# Designing a minibinder for an ArsR family transcriptional regulator

Target, an ArsR family transcriptional regulator: MVNKQFWKDYSFIMRSKQRKTILLVMERPMTVTEIKNKTDLSLSDTSRVLRRFKIEGLAKCINPEDHLGRIYQLSERGEKIKEKLEKS

Starting binder: NELFLSPEKKKILLQFIKEVIKMLESGASLSIIMDFIDAMLDLFLKGEVTPEDVKMMGEAFLEGEEEDEEEEELEEEEDEDEEEELEEKKKKNQ

Predicted starting complex, target first:
């Protein structure tokens, strides 16, 4: 049975094409620049989305004290949403 | 057989309509409503949603719109600081 949190996370992703695009390219820990280059989004848009993923609990920043070269990885919840979208 | 909606499918569609009505009454943007419709249509056609799922998603879409706009502006400012540091380094090297 899918719980309420799962549908909140799903909704969060589905409300934005940028979030959906970025979620689908995150296969392992990746820098903001690596993600940007795979999505053709701006650095600013990519960073904004990833910071929002961190706030929502779908991703984490591995090196939070750095201002340059930030690296993001999907959380367990983020992986569940990615799996749902890939099966569609 | 396929000419009639099952009772379960009727319940799902009724809940979907109720959620759209709630969004309209709350003044949700057309963009949010269209995103909700797109998500629900896909799940409904695949048979992967229940009436309770539709209710939870409708509430999440409606509640999420305000949160999205507030957070967007704060995050953009930090990225501009990173670019300014790179420009300063270029000046020192010349």

All structures and outcomes here are computed, not measured, with each effect judged by comparing predicted interfaces.

## The binder's second and third helices

What does D35W/A39L/A60Q do to the starting binder? It is predicted to bind more weakly. In helix 2, Trp35 gains packing against target Phe6, Trp7, Tyr10 and Lys84, while Leu39 finds no steady partner. In helix 3, Gln60 meets target Lys4 and Trp7. The binder shifts, however, pulling its Leu43 off target Trp7 and Tyr10 and breaking its Glu48 salt bridge to target Lys84. These losses may outweigh the gains.

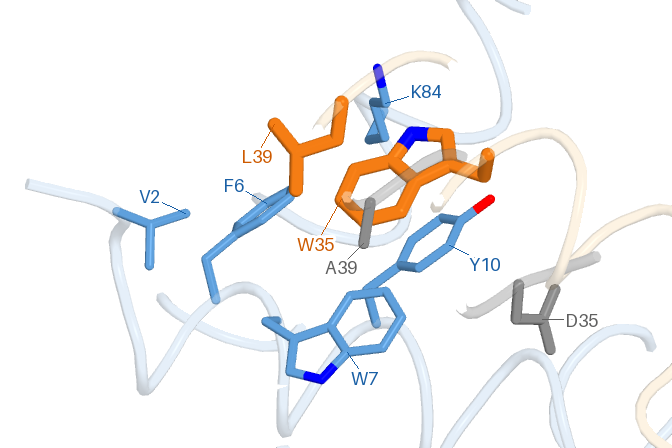
D35W and A39L near target Phe6, Trp7, Tyr10 and Lys84, with old side chains gray, new ones orange and target residues blue. Dashes in these pictures mark polar contacts in a single prediction; a bond that most other predictions lack is treated as absent in the text.

How does E75Q/E78W, in helix 3, compare with the starting binder, still the current lead? Predicted binding is about the same. Gln75 only grazes target Arg48, where glutamate rested against it, and position 78 merely brushes target Arg51 either way. Neither charge seems essential.

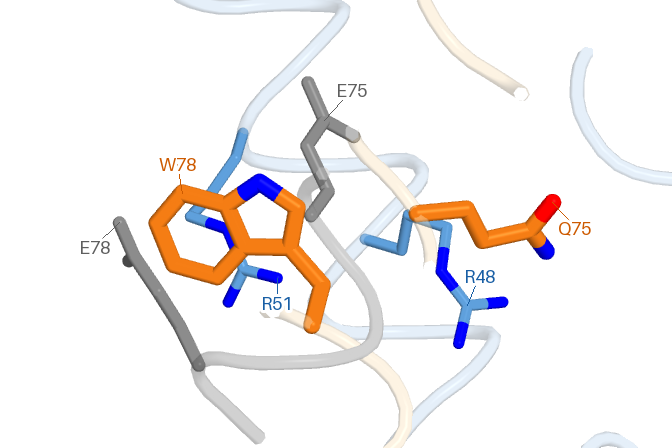
E75Q and E78W beside target Arg48 and Arg51.

What follows from A39F/M56Y/E71Q? This design is predicted to bind far more weakly. Originally, Ala39 lies near target Tyr10 and Met14, Met56 covers target Lys4 and Trp7, and Glu71 leans on target Arg52. The new rings may crowd the interface, but the design cannot be placed reliably, so the cause is uncertain.

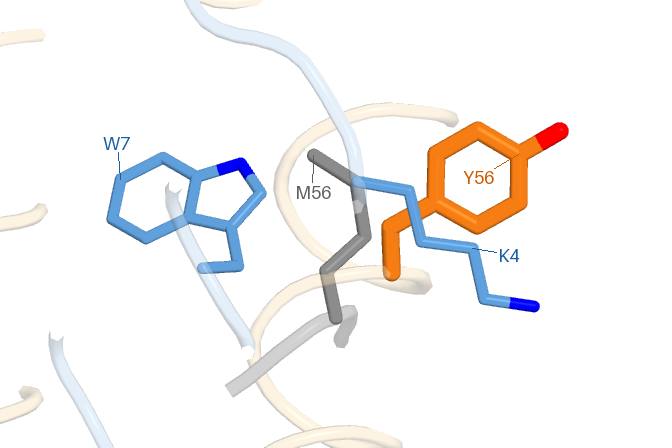
M56Y with target Lys4 and Trp7.

Does E85M, late in helix 3, matter? It is predicted to be harmless. Neither side chain keeps hold of the target, so the added hydrophobic surface apparently has nothing to cover.

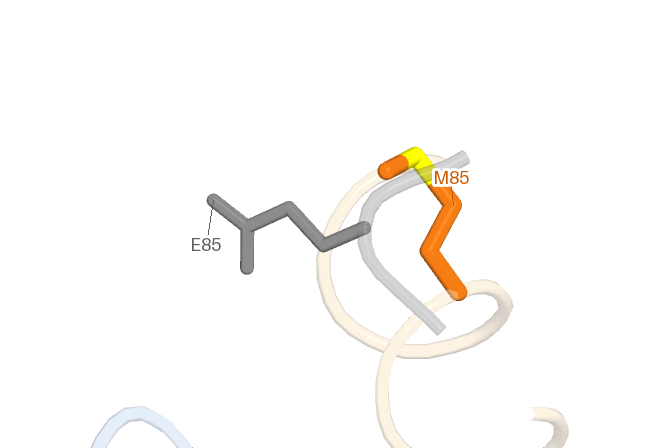
E85M, with no target residue close enough to draw.

How does D42Q/E67L/D68Q fare? Weaker binding is predicted, and the pose is too uncertain to show new contacts. In the current lead, Asp42 skims target Ser88, Glu67 sits near the like-charged target Glu56, and Asp68 forms salt bridges with target Arg15, Arg19 and Arg52. Neutral glutamine cannot balance those arginines, a plausible cost that this combination does not isolate.

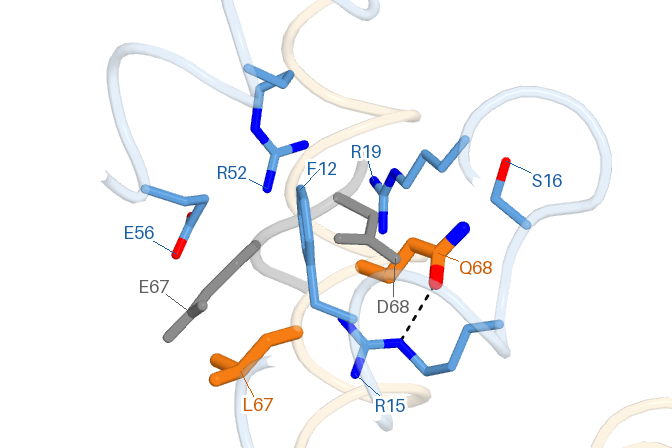
D68Q and E67L near target Arg15, Arg19, Arg52 and Glu56.

## Around target Trp7, Tyr10 and Met14

What happens with D53V/E82K, both in helix 3? The prediction hardly moves. Val53 gives up aspartate's hydrogen bond to target Trp7 but still packs there and also reaches target Val2, perhaps an even trade. Lys82 loses only faint contact with target His67 and Leu68.

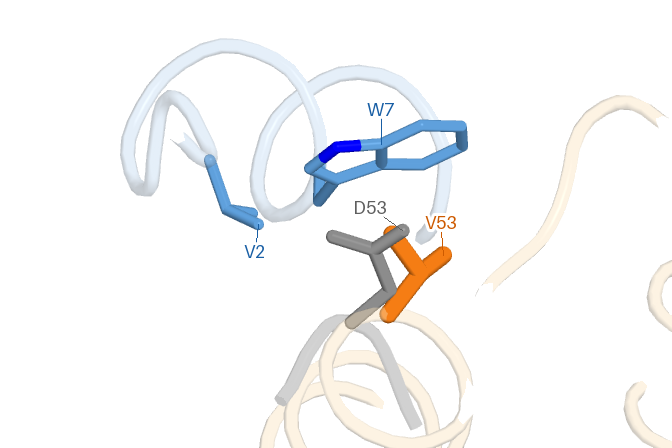
D53V beside target Val2 and Trp7.

What is the effect of M57L, in helix 3? The design is predicted to bind more tightly and becomes the current lead. Methionine lies against target Trp7 and Tyr10, leucine against Trp7 alone, so the contacts do not explain the gain. Leucine is less flexible and may lose less freedom on binding.

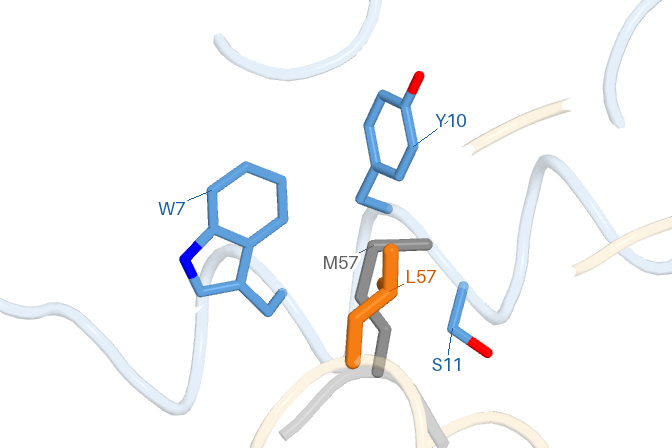
M57L with target Trp7, Tyr10 and Ser11.

What does A39V/K89L do on top of that? The pair is predicted to be helpful and is carried forward. Val39 settles against target Tyr10 and Met14, which alanine hardly reaches, although binder Ile32 loses contact with target Arg15. Position 89 has no steady partner before or after. Valine filling a hydrophobic gap is the likelier explanation, but neither replacement is tested alone.

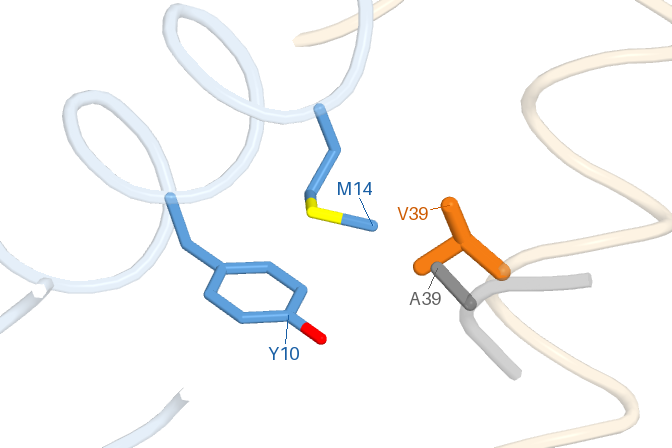
A39V facing target Tyr10 and Met14.

Does S26N/V49I/F61W alter binding? Little change is predicted. In helix 3, Trp61 keeps phenylalanine's contacts with target Ser11 and Arg15, extends to target Met14 and adds a backbone hydrogen bond with Ser11. Ile49, in a loop, grazes target Trp7, and position 26 in helix 1 makes no steady contact. More contacts need not improve a design.

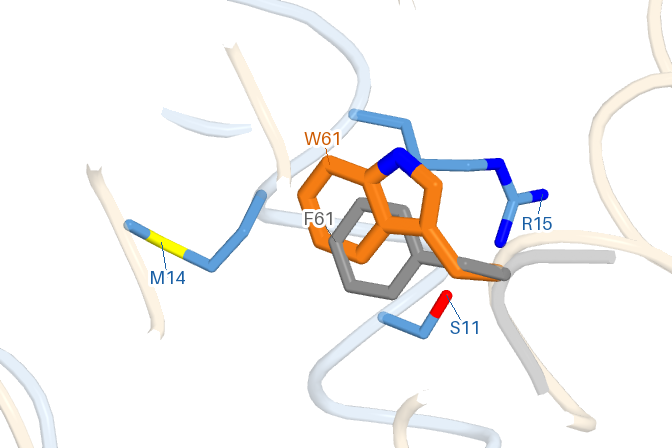
F61W beside target Ser11, Met14 and Arg15.

## The binder's acidic side chains

How does L41V/E82D compare with the current lead? The two designs are predicted to bind similarly. Glu82 by now hydrogen-bonds to target Ser47 and forms a salt bridge with target Arg51, whereas the shorter Asp82 rests on target His67 and Leu68. This end of the helix seems able to swap partners. Position 41 has no steady contact either way.

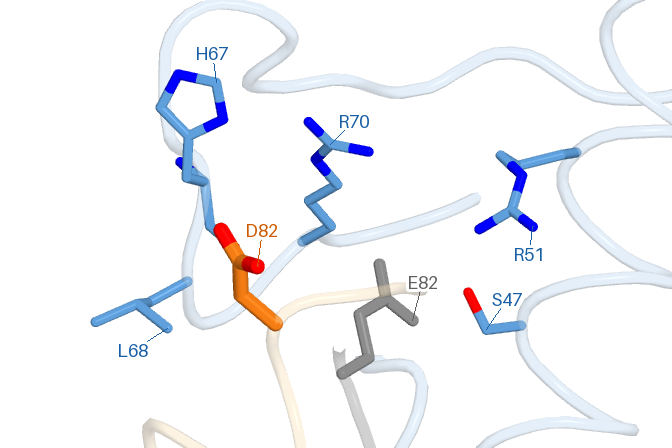
E82D among target Ser47, Arg51, His67 and Leu68.

What about E48Y, in the loop between helices 2 and 3? It is predicted to be very harmful. Glu48 forms a salt bridge with target Lys84, while tyrosine finds no lasting partner. As this is the only replacement, the result suggests that the charge pair is an important anchor.

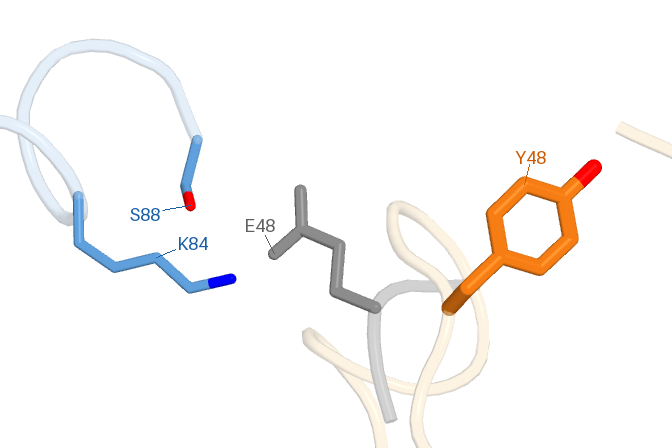
E48Y near target Lys84 and Ser88.

What comes of D68L/E85I? Predicted binding is much weaker. The binder loses the salt bridges from Asp68 to target Arg15, Arg19 and Arg52, along with the packing Glu85 now has on target Leu68. Neither new side chain engages the target. The pose shifts and binder Glu67 pairs with target Arg15, apparently a poor substitute. Both designs lacking Asp68 do worse, which points to a need for its charge.

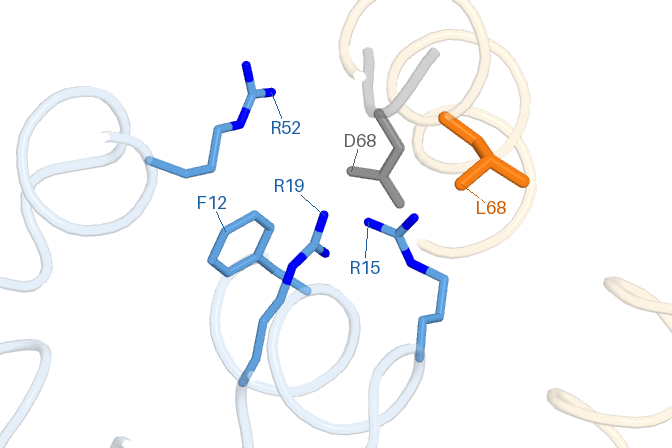
D68L with target Arg15, Arg19 and Arg52.

## Near the target's N-terminus and the flanking charges

What does M56R/E80V/E85D do in helix 3? The combination is predicted to be harmful. Met56 in the current lead spans target Met1, Asn3, Lys4 and Trp7. Arginine keeps only the last two and puts a positive charge beside Lys4, where repulsion may contribute to the shifted pose. Position 85 also loses its contact with target Leu68, and position 80 has no steady partner.

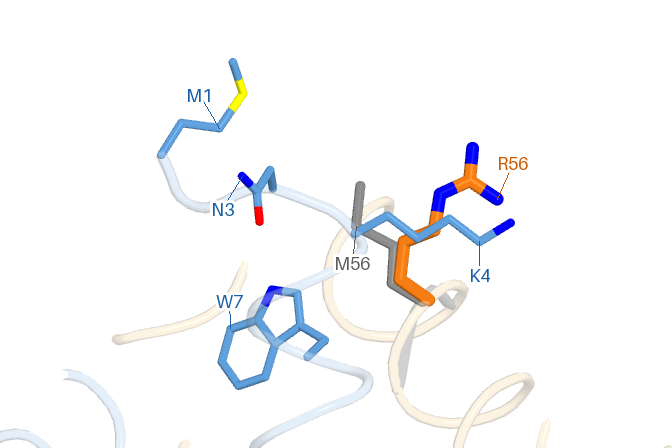
M56R near target Met1, Asn3, Lys4 and Trp7.

How does V39L/M56V perform? It is predicted to bind more weakly. Leu39 meets target Tyr10 and Met14 just as valine does, while Val56 keeps target Lys4 and Trp7 but drops Met1 and Asn3. The contacts do not settle the cause. Leucine may be too bulky at 39, or valine, branched close to the backbone, may suit the helix poorly at 56.

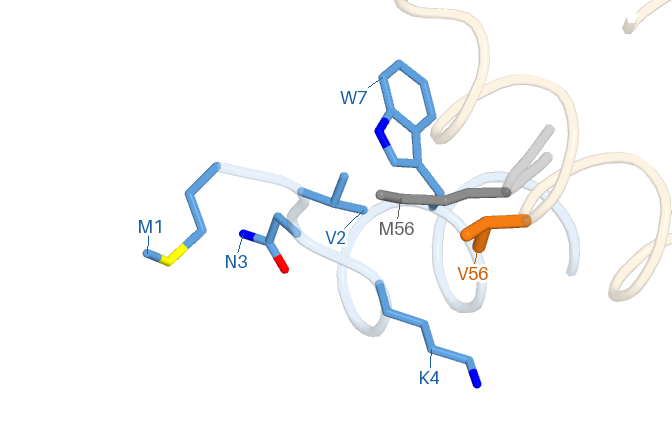
M56V with target Met1, Asn3, Lys4 and Trp7.

What is the effect of E48I? Far weaker binding is predicted. Isoleucine only brushes target Lys84 and cannot form glutamate's salt bridge. Aromatic and aliphatic replacements each cost heavily on their own, strengthening the case for an acid here.

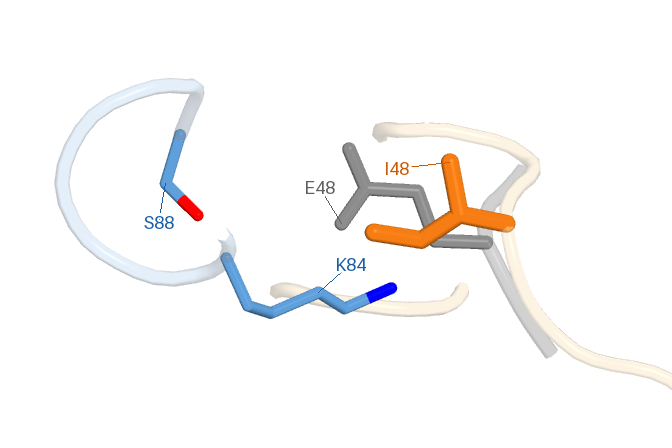
E48I near target Lys84 and Ser88.

Does D79G/E82D make a difference? It is predicted to be harmless. Position 79 trades light contacts around target Arg48 and Arg51 for a faint one with target Arg70, and position 82 leaves target Ser47 and Arg51. In the shifted pose, binder Glu67 pairs with target Lys8 and binder Glu84 meets target Leu43, possibly compensating.

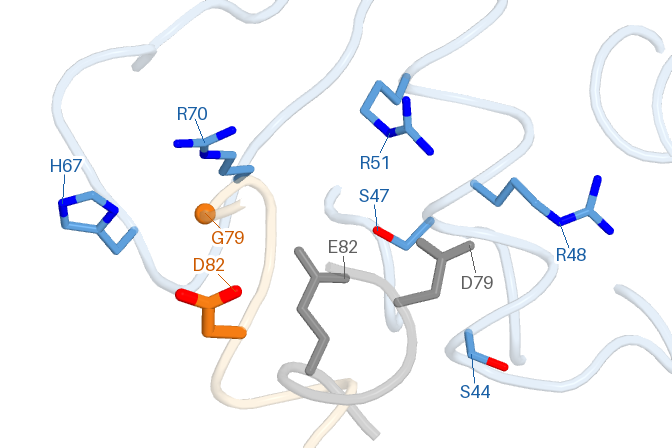
E82D and D79G near target Ser47, Arg48, Arg51 and Arg70.

What happens with M56A/F61W/E82D? This design is predicted to bind more tightly and becomes the current lead. Ala56 retains only target Trp7, Trp61 adds target Met14, and Asp82 keeps the salt bridge to target Arg51 while touching target Ser44. Binder Glu52 and Leu57 gain target Val2 and Tyr10, respectively, and binder Gly64 makes a backbone hydrogen bond to target Arg15. F61W and E82D appear earlier in neutral designs, so alanine may let the helix seat better, though the gain could require the combination.

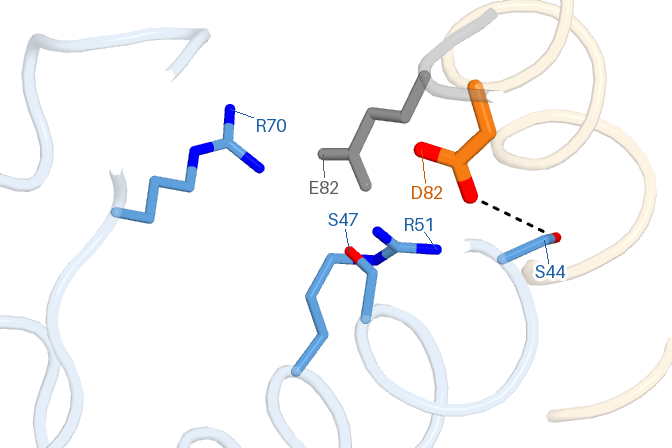
E82D among target Ser44, Ser47, Arg51 and Arg70.

## What this target wants

The best design carries A39V/M56A/M57L/F61W/E82D/K89L. It has a confidently modelled interface and is predicted to bind far more tightly than the starting binder.

Final binder: NELFLSPEKKKILLQFIKEVIKMLESGASLSIIMDFIDVMLDLFLKGEVTPEDVKALGEAWLEGEEEDEEEEELEEEEDEDDEEELEELKKKNQ

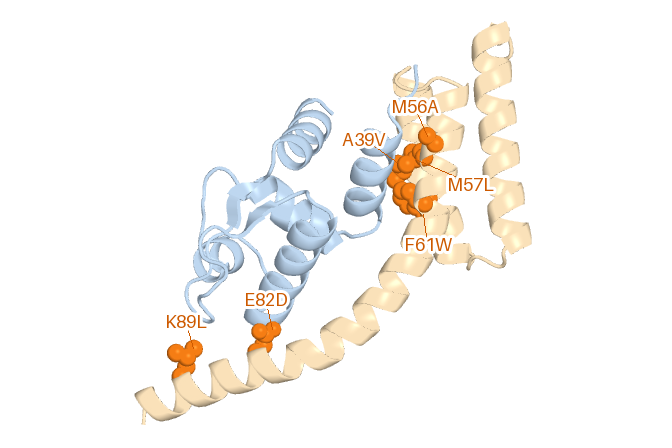
The final complex, with the target pale blue, the binder pale orange and side chains that differ from the start as orange spheres.

The predictions favor a well-fitted hydrophobic patch over target Trp7, Tyr10 and Met14. Binder Val39, Leu43, Ala56 and Leu57 supply it, with an aromatic ring at 61 lying against target Ser11 and Arg15. Leucine at 57 is the only replacement shown to help by itself. Small side chains appear preferable at 39 and 56: designs with leucine or phenylalanine at 39, or tyrosine, arginine or valine at 56, all do worse, though always alongside other changes.

Around that patch, the predictions favor two acidic anchors: binder Glu48 for target Lys84 and, less directly established, binder Asp68 for target Arg15, Arg19 and Arg52. The acids at binder positions 75 to 82 are more forgiving. What the predictions discourage is neutralizing either anchor, placing positive charge beside target Lys4, or adding bulk that displaces existing contacts.